# Design review: a minibinder against a Haloarcula protein

The target was a twin-arginine translocation signal domain-containing protein from Haloarcula.

Target sequence: MNRRTFLGGLAATGAVLLAGCSSSGGEGSPTDEQTPAEPSQSPVLEDTEFAVDDRTSGGERDEATVRFEAPRVVVEGVIWGRDGCKTATLLGSEYDRESNTLTVSVGTTDREGTEDQACTQAIVEIEYTATATFDAGLPSRVVVEHDHGDGPEQVADSEL

Starting binder: QKKRIKEINIQIFVPKELYTEEYKKRARKRVEEGNKKGEDIELEIEEEEDEVAIKFKIRYEVN

Co-folded model of the target and the binder:
């Protein structure tokens, strides 16, 4: 039982500062209206795990699914690779505090052990999961980029 | 000339309390702006008990 007491966690989430135009002695005349806009804390990206879940023959399909599942953001995606030797790799996972935006960049690279093999000349669809864990809060915006070798291209933006 | 079609599928799962009228307008605007740029966009919104799934299928030609 680690010691951030549950109570502390609670308060952080809905920390309503009940403040208002507080007059002194006016504790009986609380806060108006202003919901304290303090998130429990500024988000801090702690770690991003990346896994390739499957590879199948297919077409040039990009897919990104973004889920906000505190304390994590989960991106499940599909990136296409140019030939049968390709797999997906995490190029970067960066959180910008000023914009409160997480950017997840996924690219393709040759699978281990294919250096001396002929590659099937067919498009491969590569399913991946990127899971970004935050110590406090979550980003308000998530951008997903895919890079098939010609530079990153945005494939999803949770703020549309 | 031979044209390639690229397809991007996007799904965003938003907690219901964050799915506002302004958010809906932005989703529709994304479709309108995409259509002006030659994108063929299908938008589907599925509302569940606790969250909303906003889904785009975007197809466009590349040369």
């Amino acid at each position: 039982m680690n010691r951030r007491t549950f109570l502390g966690g609670l308060a952080a989430t809905g920390a309503v500062l009940l403040a208002g135009c507080s007059s002194s002695g006016g504790e009986g005349s609380p806060t108006d209206e202003q919901t304290p806009a303090e998130p429990s804390q500024s988000p801090v990206l702690e770690d991003t795990e990346f896994a390739v879940d499957d590879r199948t023959s297919g077409g040039e399909r990009d897919e990104a699914t973004v889920r906000f599942e505190a304390p994590r953001v989960v991106v499940e995606g599909v990136i296409w690779g140019r030939d049968g030797c390709k797999t997906a790799t995490l190029l970067g996972s960066e959180y910008d505090r000023e914009s409160n935006t997480l950017t997840v960049s996924v690219g393709t690279t040759d699978r281990e052990g294919t250096e001396d093999q002929a590659c099937t000349q067919a498009i491969v669809e590569i399913e991946y999961t990127a899971t970004a864990t935050f110590d406090a809060g979550l980003p308000s915006r998530v951008v997903v980029e895919h890079d098939h070798g010609d530079g990153p291209e945005q494939v999803a933006d949770s703020e549309l | 000339q031979k044209k390639r079609i690229k397809e991007i599928n996007i799904q965003i799962f938003v907690p219901k309390e964050l799915y506002t009228e302004e958010y809906k307008k932005r989703a529709r605007k994304r479709v309108e702006e995409g259509n002006k740029k030659g994108e063929d966009i299908e938008l589907e919104i599925e509302e569940e008990e606790d969250e909303v799934a906003i889904k785009f299928k975007i197809r466009y030609e590349v040369n």

All structures and binding changes below were predicted by a computational model, and none was measured.

## Mutant 1

Taken alone, the mutant with Ile10 to Pro, Leu18 to Tyr and Ile45 to Val was predicted to bind less tightly than the starting design, which remained the running best. Only Ile10 had made steady contact, against target Val155 and Ala156. The mutant could not be placed reliably, leaving the cause open.

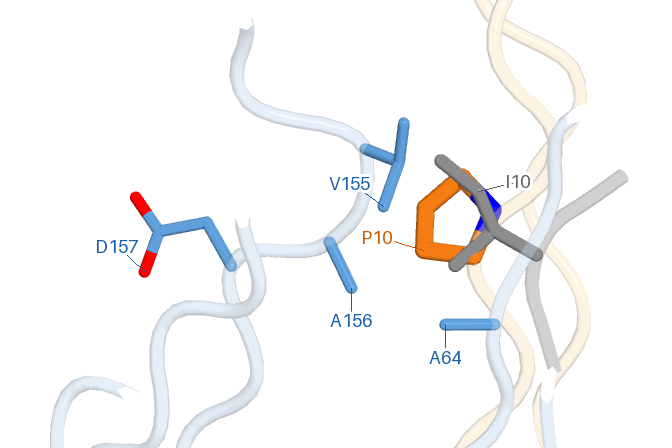
Ile10 to Pro near target Val155 and Ala156, with the old side chain gray, the new one orange and target residues blue. The close-ups each come from a single predicted structure, whose polar contacts are dashed; the text counts only contacts that most of the models share.

## Mutant 2

Changing Gln11 to Lys and Val14 to Ile greatly weakened predicted affinity. Binder Gln11 had formed backbone hydrogen bonds with target Ala64 and Val66, pairing strand to strand, while Val14 had no steady contact. No dependable complex emerged to explain the loss.

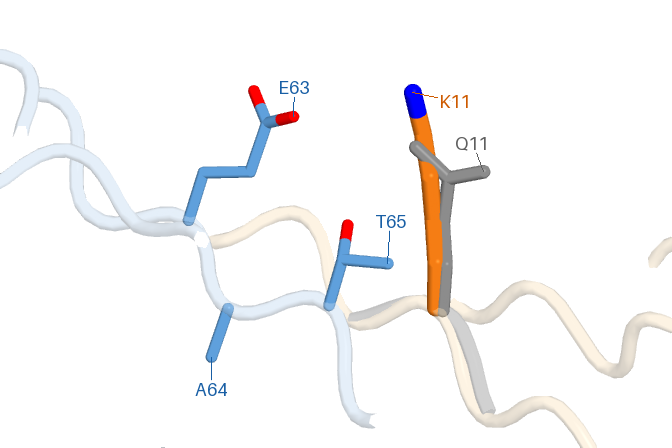
Gln11 to Lys, overlaid on the earlier pose, beside target Ala64 and Thr65.

## Mutant 3

Phe13 to His and Val14 to Ile, compared with the running best, produced tighter modelled binding. His13 kept the backbone bond to target Val66 and the packing against Arg67 but lost that against Thr65. Ile14 made no steady contact. These contacts did not explain the gain. Both changes were carried forward.

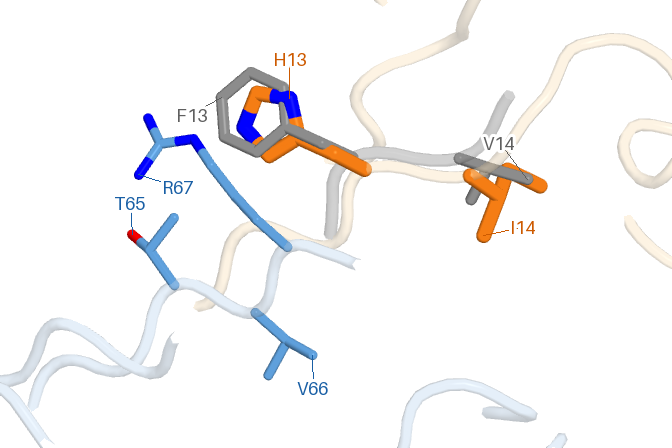
Phe13 to His and Val14 to Ile beside target Thr65, Val66 and Arg67.

## Mutant 4

The mutant with Glu7 to Phe, Gln11 to Trp, His13 to Arg and Tyr60 to His was predicted to bind far less tightly. The first three positions had paired with the target backbone, and binder Tyr60 had hydrogen-bonded to target Glu153. Arg13 may have repelled target Arg67, but the mutant's placement was too uncertain to tell.

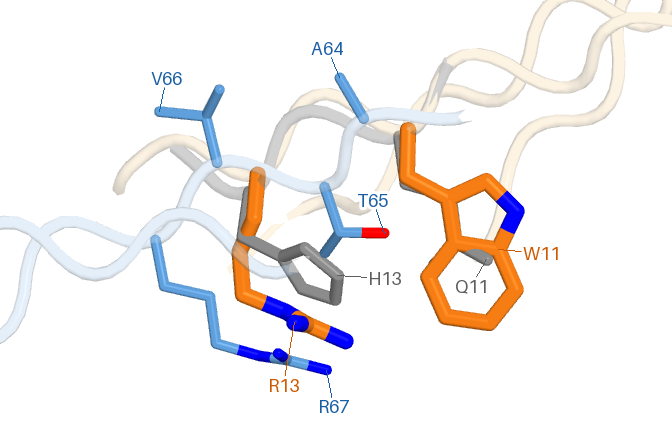
Gln11 to Trp and His13 to Arg, overlaid on the earlier pose, along target Ala64 through Arg67.

## Mutant 5

Changing Gln11 to Lys, His13 to Phe and Leu18 to Tyr weakened predicted affinity. Lys11 kept glutamine's contacts, and Phe13 added packing against target Thr65 and a backbone bond to Phe68. Binder Tyr18 and Ile14 reached target Leu160 as binder Phe56 left it, and binder Tyr23 moved its hydrogen bond from target Ser158 to Glu159. The exchange gave no clear reason for the decline.

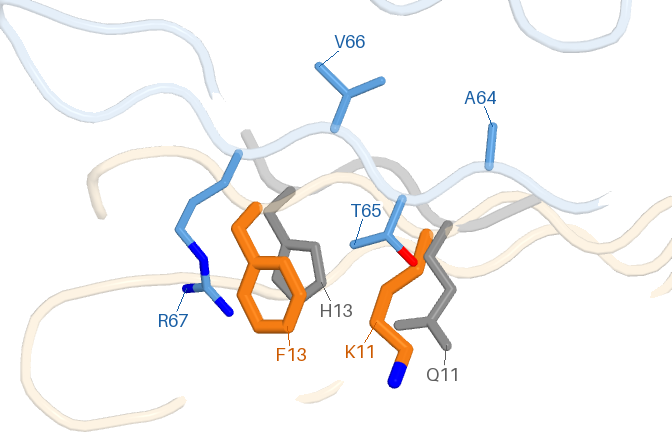
His13 to Phe and Gln11 to Lys along target Ala64 through Arg67.

## Mutant 6

Ile5 to Arg, Glu7 to Met, Ile10 to Val and Tyr60 to Lys produced much looser modelled binding. No reliable arrangement was found. The shorter Val10 might have covered target Val155 and Ala156 less well, and binder Tyr60's bond to target Glu153 may have been missed, but neither effect was isolated.

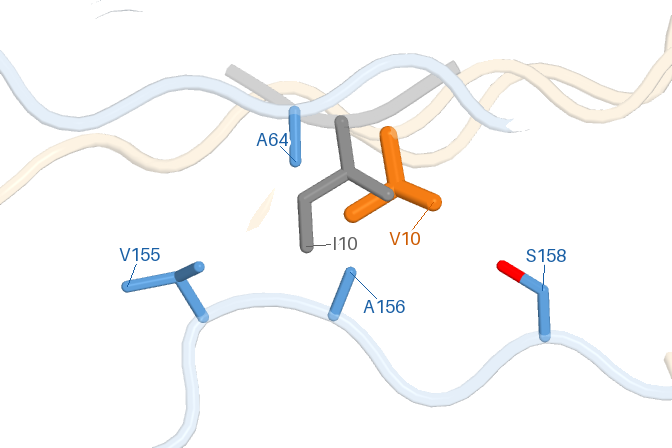
Ile10 to Val near target Val155 and Ala156.

## Mutant 7

The mutant with Ile8 to Val, Asn9 to Ile, Ile12 to Arg and His13 to Phe was expected to bind far less tightly. All four positions had touched the target, with Ile8 against its Val155 and Ile12 against its Ser158. A long, charged Arg12 may have fitted poorly, though no trustworthy complex was available to check.

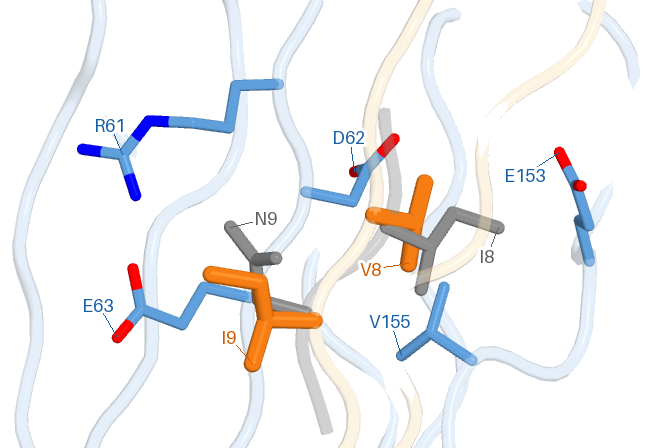
Asn9 to Ile and Ile8 to Val, overlaid on the earlier pose, near target Asp62, Glu63 and Val155.

## Mutant 8

Changing Gln11 to Lys, Leu18 to Tyr and Glu39 to Tyr sharply weakened predicted affinity. The binder shifted, gaining contact with target Phe68 and setting Tyr18 against target Leu160, while Tyr39 made no steady contact. It lost hydrogen bonds to the backbone of target Asp62, Ala64 and Ser158, which the new contacts perhaps could not offset.

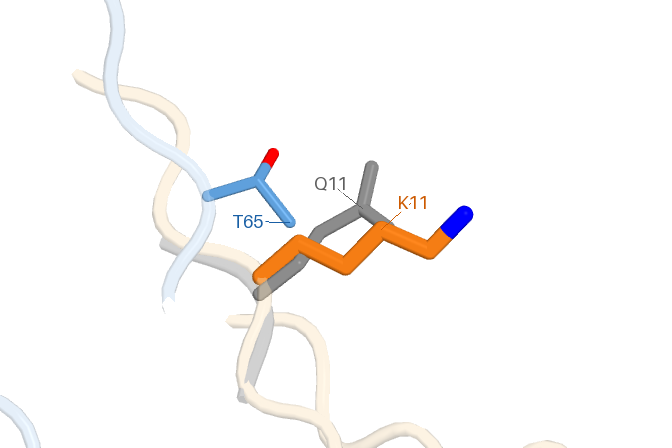
Gln11 to Lys beside target Thr65, with the old binder overlaid on the new pose.

## Mutant 9

Lys6 to His, Ile8 to Asn and Ala27 to Ile produced much looser computed binding. Lys6 and Ala27 had only grazed the target, whereas Ile8 had rested on its Val155. A short, polar asparagine may have covered that valine poorly, although the mutant's position was unresolved.

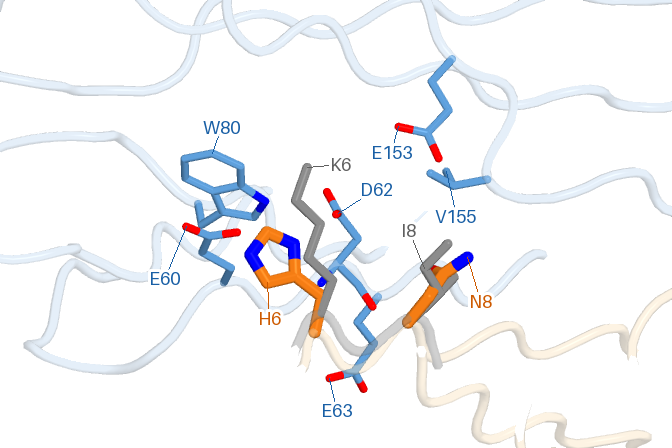
Ile8 to Asn and Lys6 to His, overlaid on the earlier pose, near target Glu60, Trp80 and Val155.

## Mutant 10

The mutant with Ile8 to Arg, Ile10 to Pro and Leu18 to Tyr was predicted to bind more tightly. Arg8 still lay against target Val155 and added salt bridges to Asp62 and Glu153, as arginine's long stem and charged tip allow. Pro10 made only light contact, and Tyr18 met target Leu160. The binder shifted, bringing Ile12 and His13 to target Phe68 while losing a salt bridge to target Glu60 and a backbone bond to Asp62.

Pro10 and Tyr18 had also appeared in mutant 1, suggesting that Arg8 mattered, but other differences prevented a clean comparison. All three changes were carried forward.

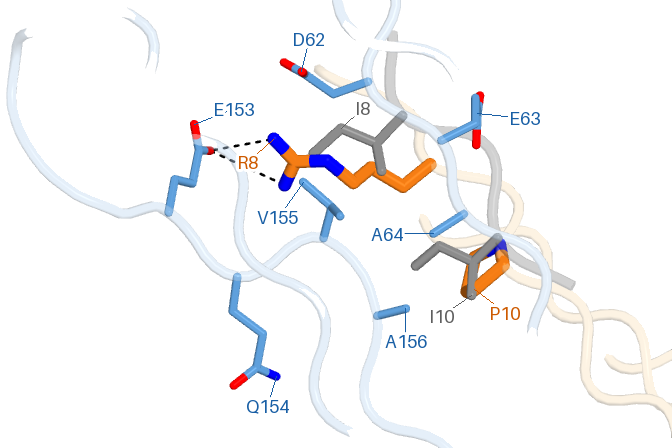
Ile8 to Arg and Ile10 to Pro near target Asp62, Glu153, Val155 and Ala156.

## Mutant 11

Changing Asn9 to Ile, Ile12 to Arg and Tyr18 to Glu greatly weakened predicted affinity. Asn9 had hydrogen-bonded to target Glu63, Ile12 had lain against target Phe68 and Ser158, and Tyr18 against target Leu160. No convincing complex formed, plausibly because charges suited the nonpolar Phe68 and Leu160 poorly.

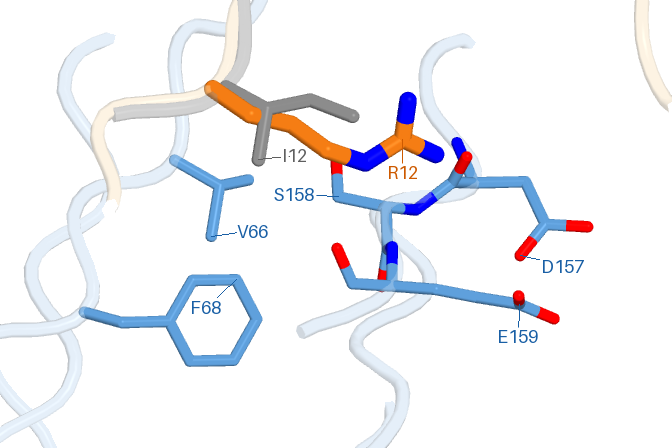
Ile12 to Arg, overlaid on the earlier pose, near target Phe68 and Ser158.

## Mutant 12

Glu7 to Ile, Ile12 to Thr and Tyr18 to Phe produced roughly equivalent modelled binding. Position 7 still only brushed target Glu63. Thr12, branched like isoleucine, kept the packing and added a hydrogen bond to target Ser158. Phe18 stayed on target Leu160, suggesting that tyrosine's hydroxyl was dispensable. The running best was unchanged.

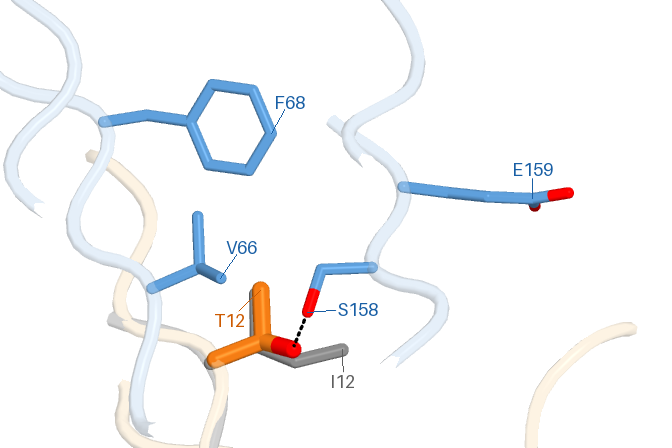
Ile12 to Thr near target Phe68 and Ser158.

## Mutant 13

The mutant with Asn9 to Lys and His13 to Asp was predicted to bind far less tightly. Asn9 had hydrogen-bonded to target Glu63, and His13 had both bonded to and leaned on target Arg67. Each new charge looked complementary to the old partner, yet the binder found no reliable placement, so shape may have mattered more.

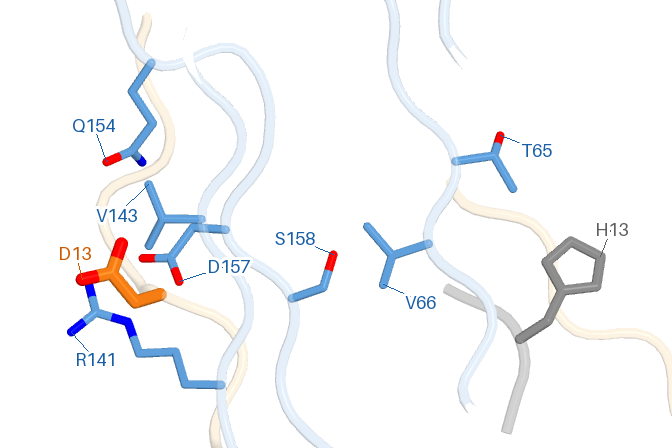
His13 to Asp, overlaid on the earlier pose, with target Thr65, Val66, Arg141 and Asp157.

## Mutant 14

Changing Ile14 to Gln, Arg26 to Asn and Arg30 to Glu sharply weakened computed affinity. Ile14 had touched target Leu160, Arg26 had formed a salt bridge with target Glu159, and Arg30 had bonded to the backbone of target Asp157. Stripping positive charge from the helix facing this acidic stretch may have hurt, though the new complex was too uncertain to interpret.

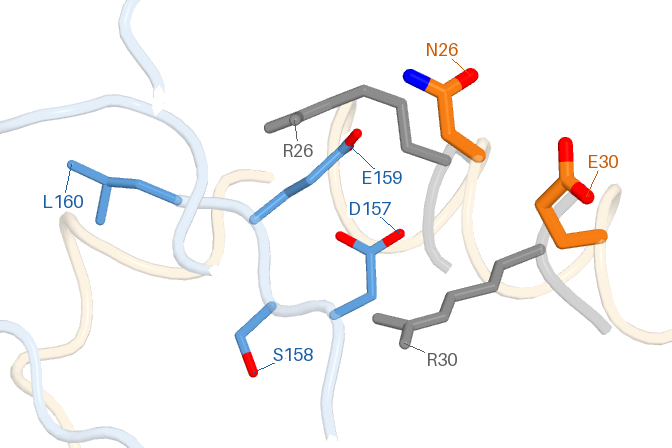
Arg30 to Glu and Arg26 to Asn, overlaid on the earlier pose, beside target Asp157 through Leu160.

## Mutant 15

Arg8 to Gln and Gln11 to Glu produced much looser predicted binding. Gln8 traded both salt bridges and the contact with target Val155 for a hydrogen bond to the backbone of target Gln154. Glu11 kept glutamine's contacts. Losing Arg8 seemed the likelier cause, although extra negative charge near an acidic target could have contributed.

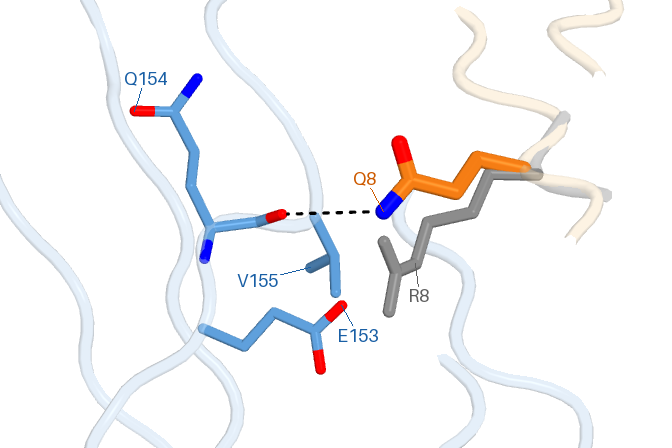
Arg8 to Gln near target Glu153, Gln154 and Val155, with the old binder overlaid on the new pose.

## Mutant 16

The mutant with Gln11 to Lys, His13 to Phe, Ala27 to Leu and Ala53 to Leu was predicted to bind more tightly. Lys11 regained the backbone bond to target Ala64. Phe13 gave up a hydrogen bond to target Arg67 but covered both it and Thr65. Binder Lys6 gained a salt bridge to target Glu153, and Pro10 settled against target Ala156.

Neither leucine made steady target contact, so any benefit from them may have come through the binder's own packing. Lys11 and Phe13 had accompanied a decline in mutant 5, so context probably mattered. All four changes were carried forward.

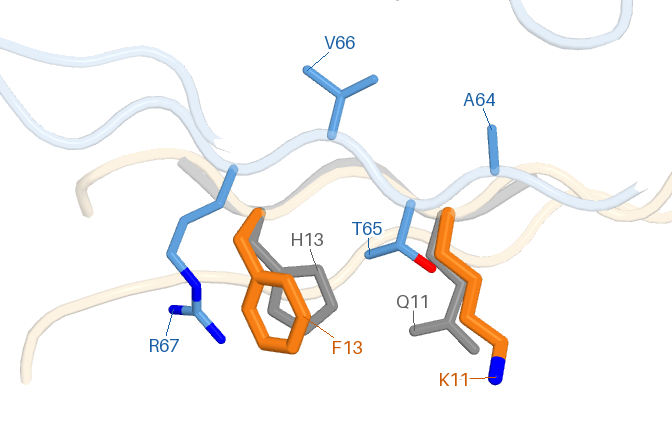
His13 to Phe and Gln11 to Lys along target Ala64 through Arg67.

## Mutant 17

Changing Pro10 to Gln and Tyr23 to Gln greatly weakened predicted affinity. Gln10 stayed against target Ala156 and added a bond to the backbone of Asp157. Gln23 kept the bond to target Glu159 but no longer covered Leu160. Losing the aromatic ring, or proline's rigidity, may have outweighed the extra bond.

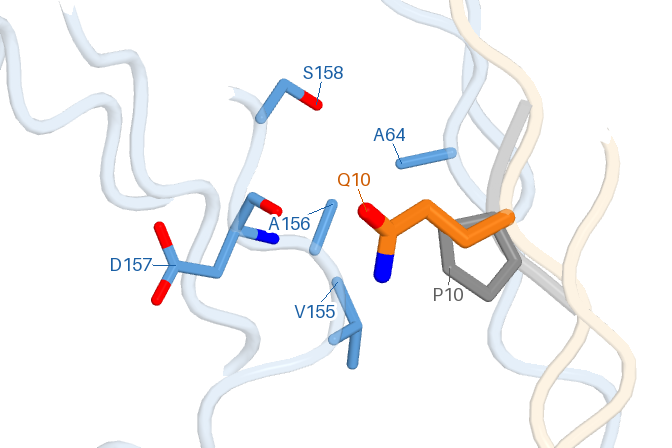
Pro10 to Gln near target Ala156 and Asp157.

## Mutant 18

Pro10 to Met, Phe13 to Leu and Tyr18 to Val produced much looser modelled binding. Met10 added contact with target Asp157, Leu13 lost target Thr65, and Val18 still reached target Leu160. Replacing two rings with smaller side chains may have thinned the packing, but the contacts only partly explained so large a drop.

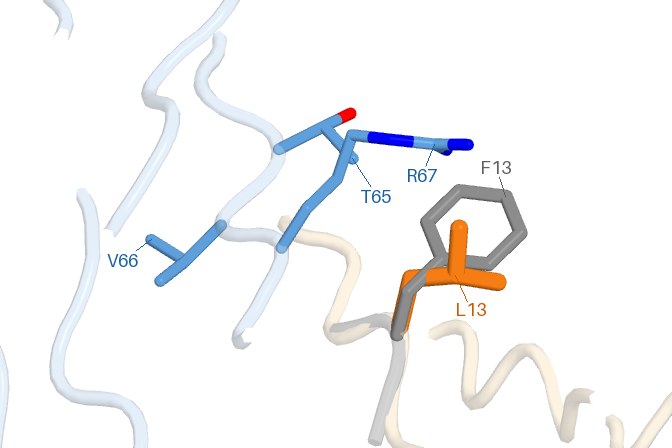
Phe13 to Leu beside target Thr65, Val66 and Arg67.

## The overall best and what the target wants

Mutant 16 was the overall best, with far tighter predicted binding than the start and a confidently modelled interface. It differed from the start by Arg8, Pro10, Lys11, Ile14, Tyr18, Leu27 and Leu53.

Final binder: QKKRIKERNPKIFIPKEYYTEEYKKRLRKRVEEGNKKGEDIELEIEEEEDEVLIKFKIRYEVN

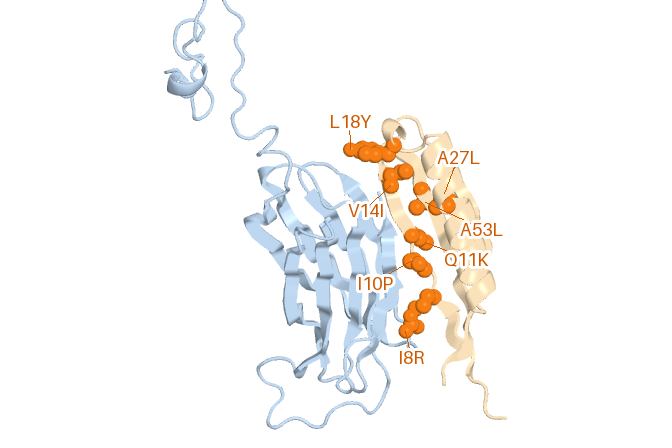
The final complex, with the target pale blue, the binder pale orange and side chains that differ from the start as orange spheres.

The predictions favored a binder strand pairing through positions 11 and 13 with the backbone of target Ala64, Val66 and Phe68, with a ring, Phe or His, at 13 against target Arg67. They favored a branched, uncharged residue at 12 against target Phe68 and Ser158, and a cover for target Leu160 made of Ile14 and aromatics at 18 and 23. Positive side chains suited the acidic flanks: binder Lys6 and Arg8 at target Glu153, with Arg8 also covering Val155, and binder Arg26 and Arg30 along target Asp157 through Leu160.

The predictions disfavored mutants with short or neutral polar residues at 8, charges at 12, 13 or 18, no ring at 23, or both helix arginines at 26 and 30 replaced. Because every mutant combined changes, these preferences remained inferences, and added contacts alone did not ensure tighter predicted binding.